A nanobody against superoxide dismutase

The target is superoxide dismutase from Aeromonadales: MSFAITPLKFEKTAVPFLSENTFNFHHGKHFQTYIDTANKLVAGTDYEGKTLEEIITTASGPLFNNAAQAWNHAFYFNCIGTAKKEVPAKLLELINANFDSFESFAEKFIASATTNFGSGWTWLVQTGPNFLKIVNTSNAGNPMVDGFTPLLTVDVWEHAYYLDYQNRRADYLKDFVEYIDWEFVASNLK

The starting nanobody, numbered sequentially along the chain rather than by an antibody scheme, is: DVQLQESGGGSVQAGGSLTLSCTASGLVSRIDVMGWYRQAPGKERELIATIFTGGIALYKDSVQGRFIITRDNTGDNTKSTVTLQMNRLKPEDTAVYYCNTWSESLGKDTWGQGTRVTVSS

Backbone model:
């Protein structure tokens, strides 16, 4: 059994802040390459038949890197919406309890992602029934290795935004936050 | 700091080709992104092609399939050269073309002086 690319849930032209060419590369080539490499690396090993999540929590080296990046990209694309949405009430209550307000959460999330030096990911994670946290990972890092439940991620590798925003990462992040698919994010709550 | 030396450019008939070159020197190891912008008369400067340290290249729709960006680092890492091969040129490609480098660690863009390209119909 092999891993397959997850199709985008929207047309490549439907996201107001990222261009079709960014998706042609980022989803169509970059994400696909991680899928293909992960399939190659599991072949003939004890990892055949394991999920990406199982590989992320047990593997190391190139297999971990490719499996985690495949998972991270699939998750990231699911976080992206085509329209501004309201935060579902249950998730908003948790955001308010942990960050005082949505505005404070957004400021902290953007600040954390802006200062996540180099290539990596910024996450909103659930660490317990009523506890949320913003965490950064470098490169292929994924918070499931620490036992956290990912709710939201944003890709801060330059290729995610550079064609559209150049070095203006903070502007990319502001627009990303405006177009989060909050229904998907809330669906990840435990 | 990074210094840029641009070359190439000039006039060509529609359908023709030109090659632009940009050589970076100085703190070359600090460069994360190199690229080409252009500014047509009366328009804002726009990024048209970019290349990352790992060799990944991205293009705007208007030049995809016609322009090719490549990067060559010398073996001693004292210089890095980015080249823009421009094929099947159109009058709409008439612009001043600027080489640019971005360094996250230095927090700094560096810009070339600009190279004029004119495409006659």
């Amino acid at each position: 059994m092999s891993f397959a690319i997850t199709p985008l849930k929207f047309e490549k032209t439907a996201v107001p802040f990222l261009s079709e060419n960014t998706f042609n590369f980022h989803h169509g080539k970059h994400f696909q390459t991680y899928i293909d490499t992960a399939n190659k690396l599991v072949a003939g090993t004890d990892y055949e038949g394991k999920t990406l999540e199982e590989i992320i929590t047990t593997a190391s080296g190139p297999l971990f890197n490719n499996a985690a990046q495949a998972w991270n990209h699939a998750f990231y694309f699911n976080c992206i919406g085509t329209a501004k949405k309201e935060v579902p009430a249950k998730l908003l209550e948790l955001i308010n309890a942990n960050f005082d307000s949505f505005e404070s959460f957004a400021e902290k999330f953007i600040a954390s992602a802006t200062t996540n030096f180099g290539s990596g990911w910024t996450w909103l994670v659930q660490t317990g029934p009523n506890f949320l946290k913003i965490v950064n990972t470098s490169n292929a890092g994924n918070p499931m290795v620490d036992g956290f439940t990912p709710l939201l991620t944003v890709d801060v590798w330059e290729h995610a935004y550079y064609l559209d925003y150049q070095n203006r990462r903070a502007d990319y992040l502001k627009d990303f936050v405006e177009y989060i698919d909050w229904e998907f994010v809330a669906s990840n709550l435990k | 700091d990074v210094q840029l030396q641009e070359s190439g450019g000039g006039s060509v008939q529609a359908g023709g080709s030109l090659t632009l070159s940009c050589t970076a020197s100085g703190l070359v190891s600090r460069i994360d992104v190199m690229g080409w912008y252009r500014q047509a008369p009366g328009k804002e400067r726009e990024l048209i092609a970019t290349i990352f340290t790992g060799g990944i290249a991205l293009y705007k729709d208007s030049v995809q399939g016609r322009f090719i960006i490549t990067r060559d680092n010398t073996g001693d890492n004292t210089k890095s050269t980015v080249t823009l091969q421009m094929n099947r040129l159109k009058p709409e490609d008439t612009a001043v073309y600027y080489c640019n480098t971005w360094s996250e660690s230095l927090g700094k863009d560096t810009w070339g002086q600009g190279t004029r390209v004119t495409v006659s119909s």

All structures and binding effects described here are computed, and none has been measured.

With F52Y, predicted binding comes out weaker than for the starting design, which remains the incumbent. The binder's Phe52, in CDR2, rests against the target's Glu158, His159 and Tyr162. With tyrosine the nanobody docks differently, and the new residue lies against the target's Ala97 and Asn130, hydrogen bonding to Asn98 and the Asn130 backbone. These bonds belong to another pose and do not reinforce the original one.

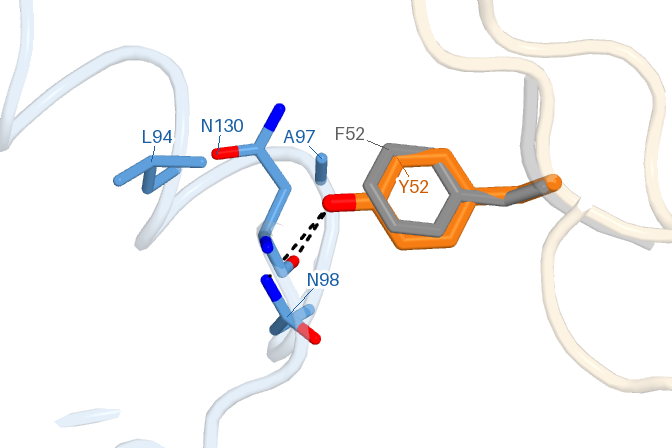
F52Y with the old binder laid onto the new pose, showing the old side chain in gray, the new one in orange and the target's Leu94, Ala97, Asn98 and Asn130 in blue. The close-ups each come from a single predicted structure, whose polar contacts are dashed; the text counts only contacts that most of the models share.

The T50S candidate is predicted to engage the target far less strongly than the incumbent does. Thr50, in the binder's CDR2, touches the target's Tyr162, whereas the serine version cannot be placed on the target with any certainty. Serine keeps the hydroxyl but lacks the methyl group, which suggests that the nonpolar part of threonine is what counts.

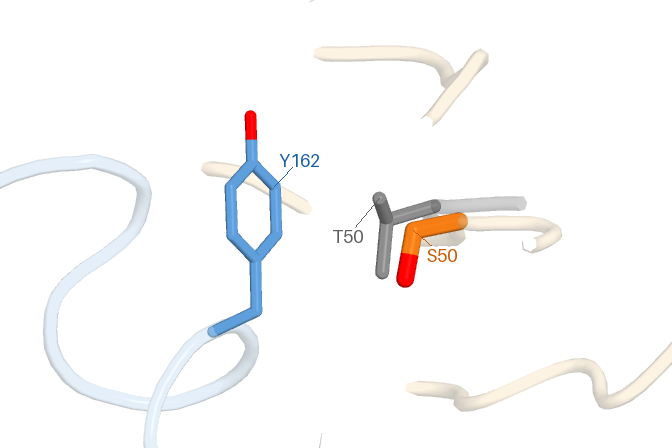
T50S beside the target's Tyr162.

When introduced into this binder, W102V severely impairs modelled binding. Trp102, in CDR3, spreads its indole against the target's Tyr162 and Asn167. Valine leaves the complex without a reliable arrangement, probably because so short a side chain cannot replace that broad surface.

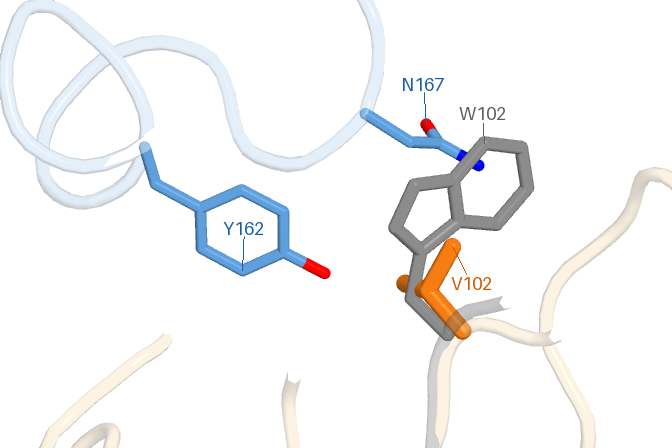
W102V laid onto the earlier design's pose, with the target's Tyr162 and Asn167.

With L58M, predicted binding comes out stronger, and this candidate becomes the incumbent. Leu58, in CDR2, contacts the target's Phe25 and Leu163; methionine keeps both and also reaches His159. A longer, flexible, nonpolar side chain seems to suit this cluster of rings and aliphatic surface.

The neighboring binder residues adjust as well. Ile56 moves from the target's Phe25 to His30, while Tyr59 and Gln64 come against Phe25. Asp61 loses its hydrogen bond to the target's Asn21 but also escapes the like charge of Glu20, so the gain may have several sources.

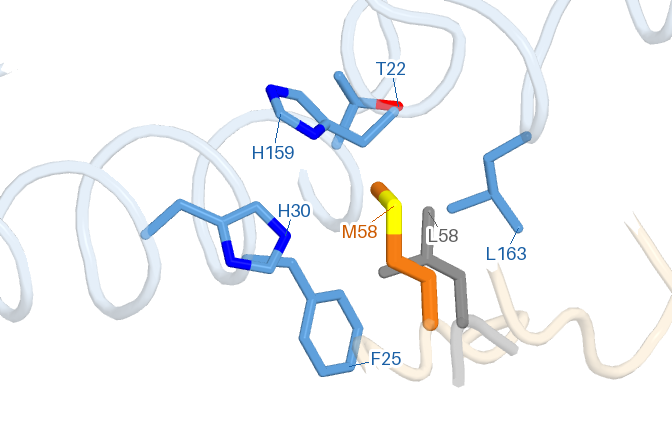
L58M among the target's Thr22, Phe25, His30, His159 and Leu163.

The E104D candidate is predicted to engage the target about as strongly as the incumbent, which stays. Glu104, in the binder's CDR3, lies against the target's Phe117, hydrogen bonds to the Gly118 backbone and forms a salt bridge with Arg169, despite the nearby negative charge of Glu158. Aspartate preserves all of this and fits against Gly118 too, while the binder's Lys60 loses touch with the target's Leu163. Either length of acid appears to serve.

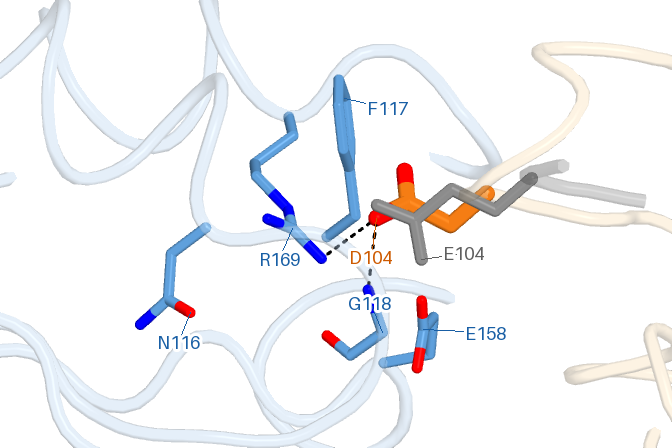
E104D with the target's Asn116, Phe117, Gly118, Glu158 and Arg169.

Introducing T50V improves computed binding, and the edit is carried forward alongside L58M. In the incumbent, Thr50 only grazes the target's Tyr162, but valine settles against it, and the binder's Ser105 regains contact with the target's Phe117. Valine has nearly the shape of threonine, with a methyl replacing the hydroxyl. Taken with the serine result, this suggests that nonpolar surface is what the ring of Tyr162 favors here.

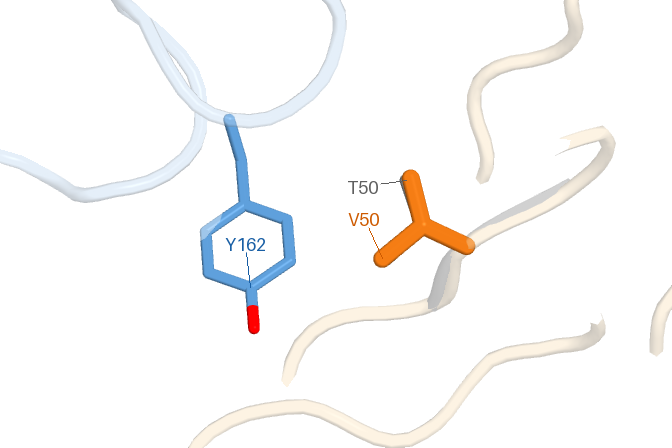
T50V next to the target's Tyr162.

With F52Y on this updated background, predicted binding comes out far weaker than for the incumbent. This time tyrosine meets the same target residues as phenylalanine, Glu158, His159 and Tyr162. The binder's Asp61 recovers its hydrogen bond to the target's Asn21 but again approaches Glu20. The added hydroxyl may be poorly accommodated, though the contacts do not account for so large a loss.

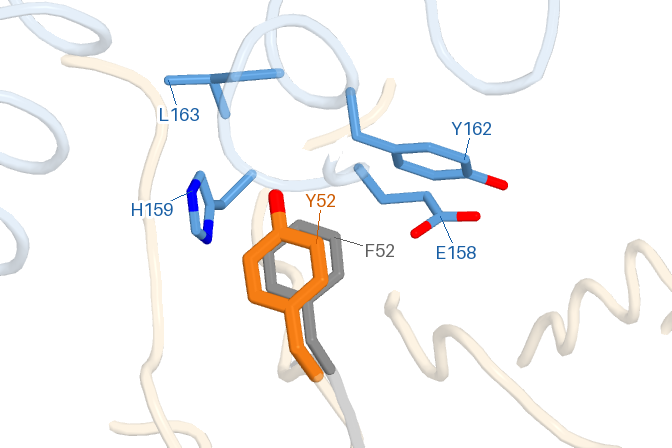
F52Y with the target's Glu158, His159, Tyr162 and Leu163.

The V33I candidate is modelled to bind about as well as the incumbent and is not retained. Val33, in the binder's CDR1, sits against the target's Glu158 and Tyr162, and isoleucine does the same. There is apparently room for an extra carbon but little to gain from it.

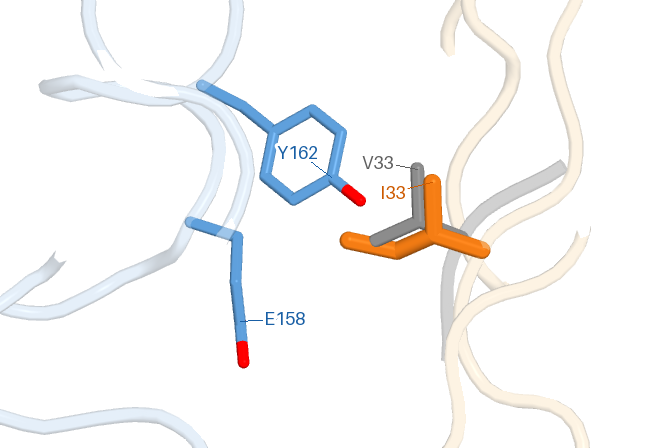
V33I beside the target's Glu158 and Tyr162.

At the same position, V33E greatly impairs predicted binding. Valine's fit against the target's Glu158 and Tyr162 gives way to a complex with no dependable pose. A likely reason is that the edit brings a carboxylate up to that of Glu158, in a spot where nonpolar side chains sit comfortably.

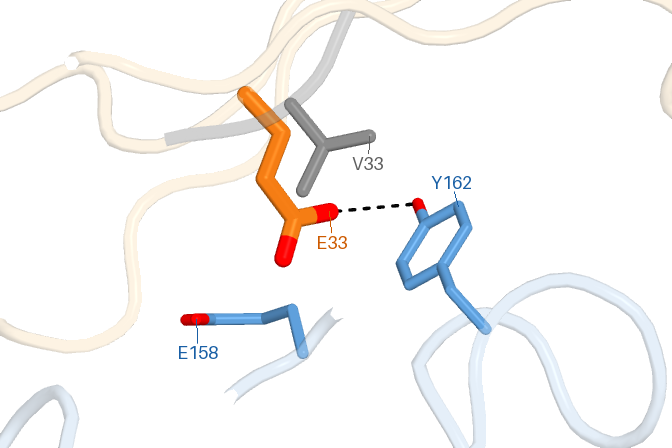
V33E beside the target's Glu158 and Tyr162.

With W102V, now in the L58M/T50V background, computed binding comes out far weaker than for the incumbent. Where tryptophan covers the target's Tyr162 and Asn167, valine merely brushes Tyr162. The binder's Asp109 also loses its hydrogen bond to Asn167, so the indole may both supply contact surface and help hold this part of CDR3 in place.

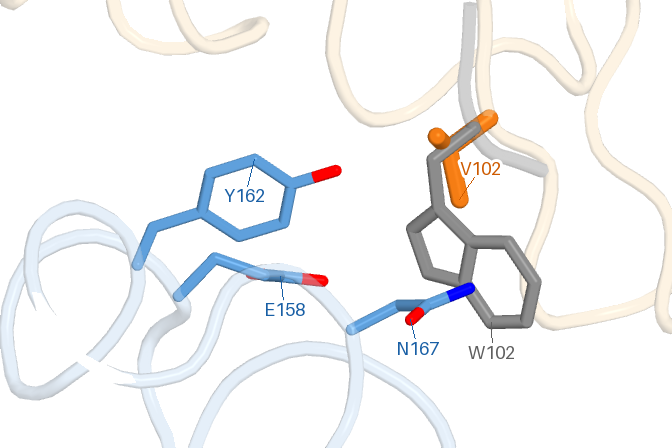
W102V with the target's Glu158, Tyr162 and Asn167.

The N100Y candidate is predicted to engage the target much less strongly than the incumbent. Asn100, in CDR3, hardly reaches the target's Tyr162, while tyrosine both leans on it and hydrogen bonds to it. Elsewhere, however, the binder's Tyr37 parts from the target's Gln166, Leu47 from Leu163, and Val50 from Tyr162. The bulky ring seems to make its own contacts by pushing established ones apart.

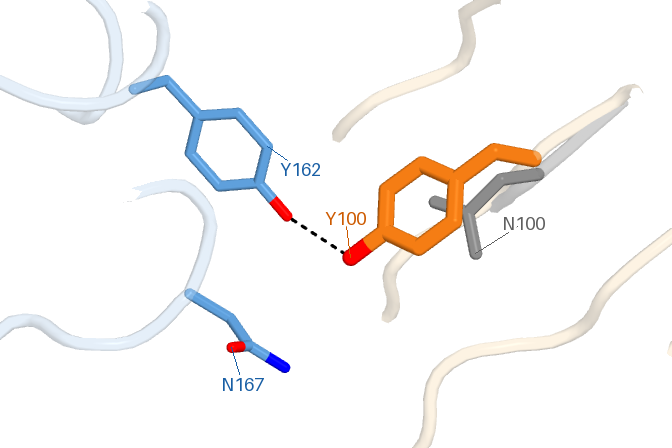
N100Y near the target's Tyr162 and Asn167.

When introduced into the incumbent, F52S sharply impairs modelled binding. Serine holds no lasting contact with the target, leaving the surface of Glu158, His159 and Tyr162 without the ring that presumably anchors CDR2 there. The binder's Ser105 also comes away from the target's Phe117, and a regained hydrogen bond from Asp61 to the target's Asn21 does not compensate.

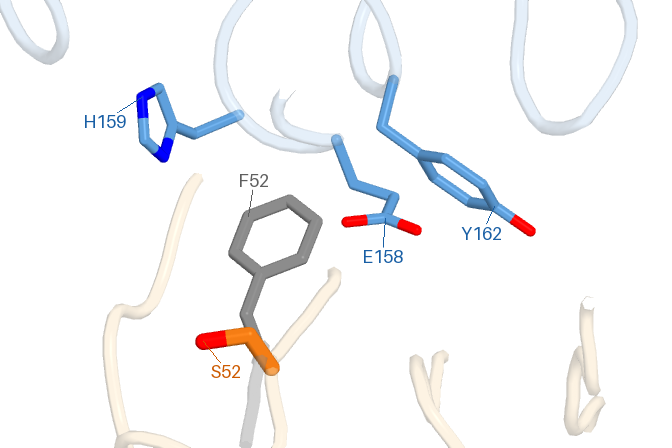
F52S with the target's Glu158, His159 and Tyr162.

With Y59D, predicted binding comes out stronger, making L58M/T50V/Y59D the incumbent. Tyr59, in CDR2, touches the target's Phe25 and forms a backbone hydrogen bond with Asn21. Aspartate gives up the Phe25 contact and keeps the bond.

The gains appear in the adjoining framework. The binder's Lys60 now hydrogen bonds to the backbone of the target's Leu163, and Asp61 bonds to Asn21 through both backbone and side chain, although Leu47 loses the target's Tyr162 and Gln166. Since the aspartate adds no contact of its own, the benefit is probably indirect, with the smaller residue letting this segment seat better.

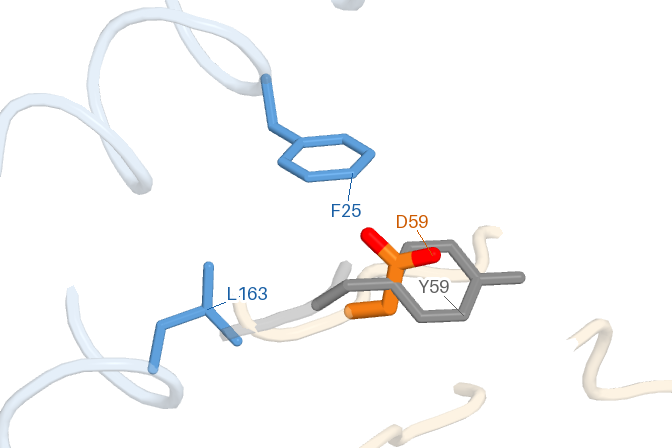
Y59D near the target's Phe25 and Leu163.

The F52W candidate is predicted to engage the target less strongly than the new incumbent. Tryptophan retains the contacts with the target's Glu158, His159 and Tyr162 and adds a hydrogen bond to Glu158. The binder's Leu47 recovers the target's Gln166, and Asp59 gains contact with Phe25 and a further bond to Asn21. Against that, Asp61 loses its backbone bond to Asn21 and Ser105 leaves the target's Phe117. The larger ring may shift the whole fit enough to outweigh what it adds.

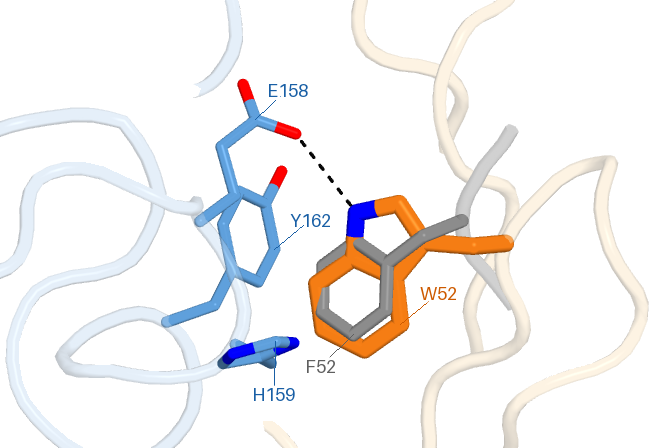
F52W against the target's Glu158, His159 and Tyr162.

Introducing S105T has essentially no effect on computed binding, and the incumbent stands. Ser105, in CDR3, touches the target's Phe117, whereas threonine makes no consistent contact. That this loss costs so little suggests the contact is peripheral.

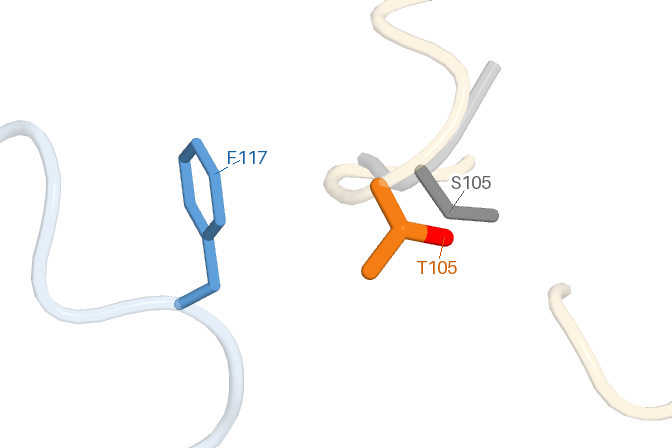
S105T near the target's Phe117.

With F52Y added to L58M/T50V/Y59D, predicted binding comes out far weaker than for the incumbent. Tyrosine again meets the target's Glu158, His159 and Tyr162, and the only contact lost is the seemingly minor one between the binder's Ser105 and the target's Phe117, which hardly explains the result. Size alone does not either, since tryptophan costs less. Burying a hydroxyl without a partner is one possibility.

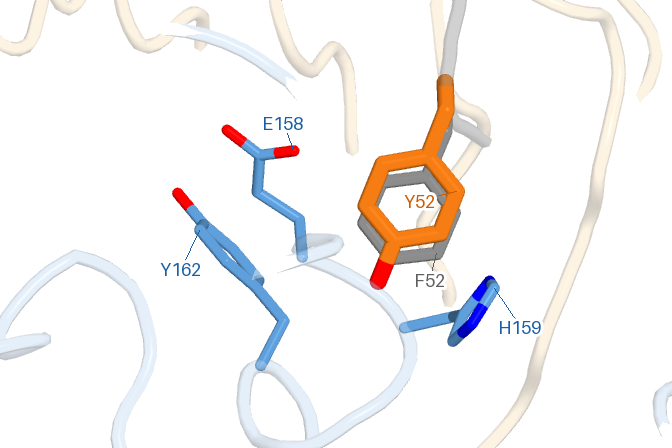
F52Y against the target's Glu158, His159 and Tyr162.

The I56V candidate is modelled to engage the target about as strongly as the incumbent and does not replace it. Ile56, in CDR2, rests on the target's His30, which the shorter valine only skims. This contact appears to contribute little.

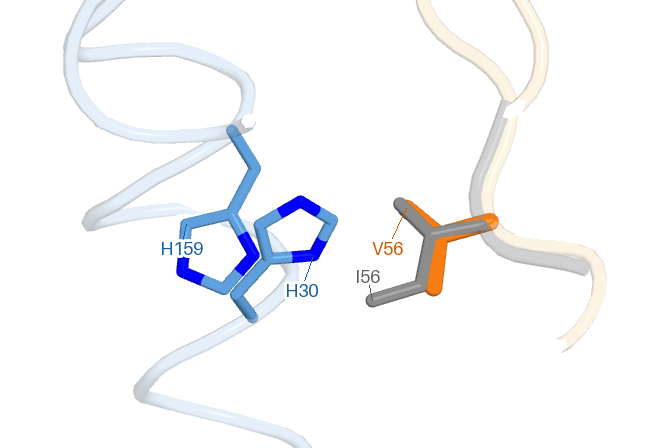
I56V near the target's His30 and His159.

When introduced into the incumbent, V33Y greatly impairs predicted binding. Valine contacts the target's Glu158 and Tyr162, but tyrosine keeps only Tyr162. The binder's Tyr37 gains a hydrogen bond to that residue and Leu47 comes against it, yet Trp102 loses it, and Glu104 loses its salt bridge with the target's Arg169. The ring probably crowds the space around Tyr162 and displaces CDR3.

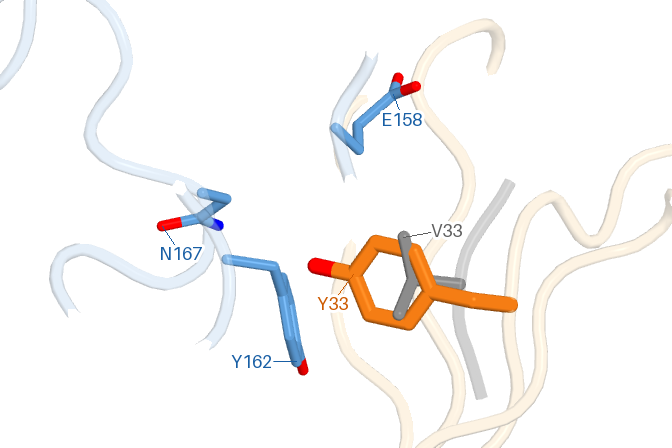
V33Y with the target's Glu158, Tyr162 and Asn167.

The best design overall is L58M/T50V/Y59D, with a confidently modelled interface and predicted binding far stronger than that of the starting nanobody: DVQLQESGGGSVQAGGSLTLSCTASGLVSRIDVMGWYRQAPGKERELIAVIFTGGIAMDKDSVQGRFIITRDNTGDNTKSTVTLQMNRLKPEDTAVYYCNTWSESLGKDTWGQGTRVTVSS

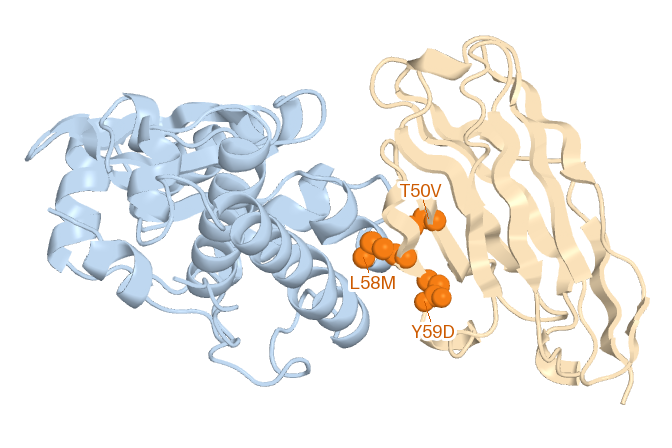
The whole final complex, with the target in pale blue, the binder in pale orange and the side chains that differ from the start as orange spheres.

The predictions favor a binder that surrounds the target's Tyr162 with well-sized nonpolar side chains: valine or isoleucine at binder position 33, valine at 50, phenylalanine at 52 and tryptophan at 102. Beside this core, they favor methionine at 58, which in the final model reaches the target's Phe25, His30, His159 and Leu163.

Polar contacts flank these residues. On one side, the models accept either acid at binder position 104 to pair with the target's Arg169 and the Gly118 backbone, while the binder's Asp109 bonds to Asn167. On the other, they prefer aspartate to tyrosine at 59, with the binder's Lys60 and Asp61 bonding to the target's Leu163 backbone and Asn21, respectively. Binder positions 56 and 105 tolerate the conservative changes tried.

The predictions argue against shrinking the side chains at 50, 52 or 102, placing an acid at 33 beside the target's Glu158, putting tyrosine at 33 or 100, and exchanging Phe52 for either tyrosine or tryptophan. In these models, a new hydrogen bond near the target's Tyr162 does not repay a disturbance of the close fit around it.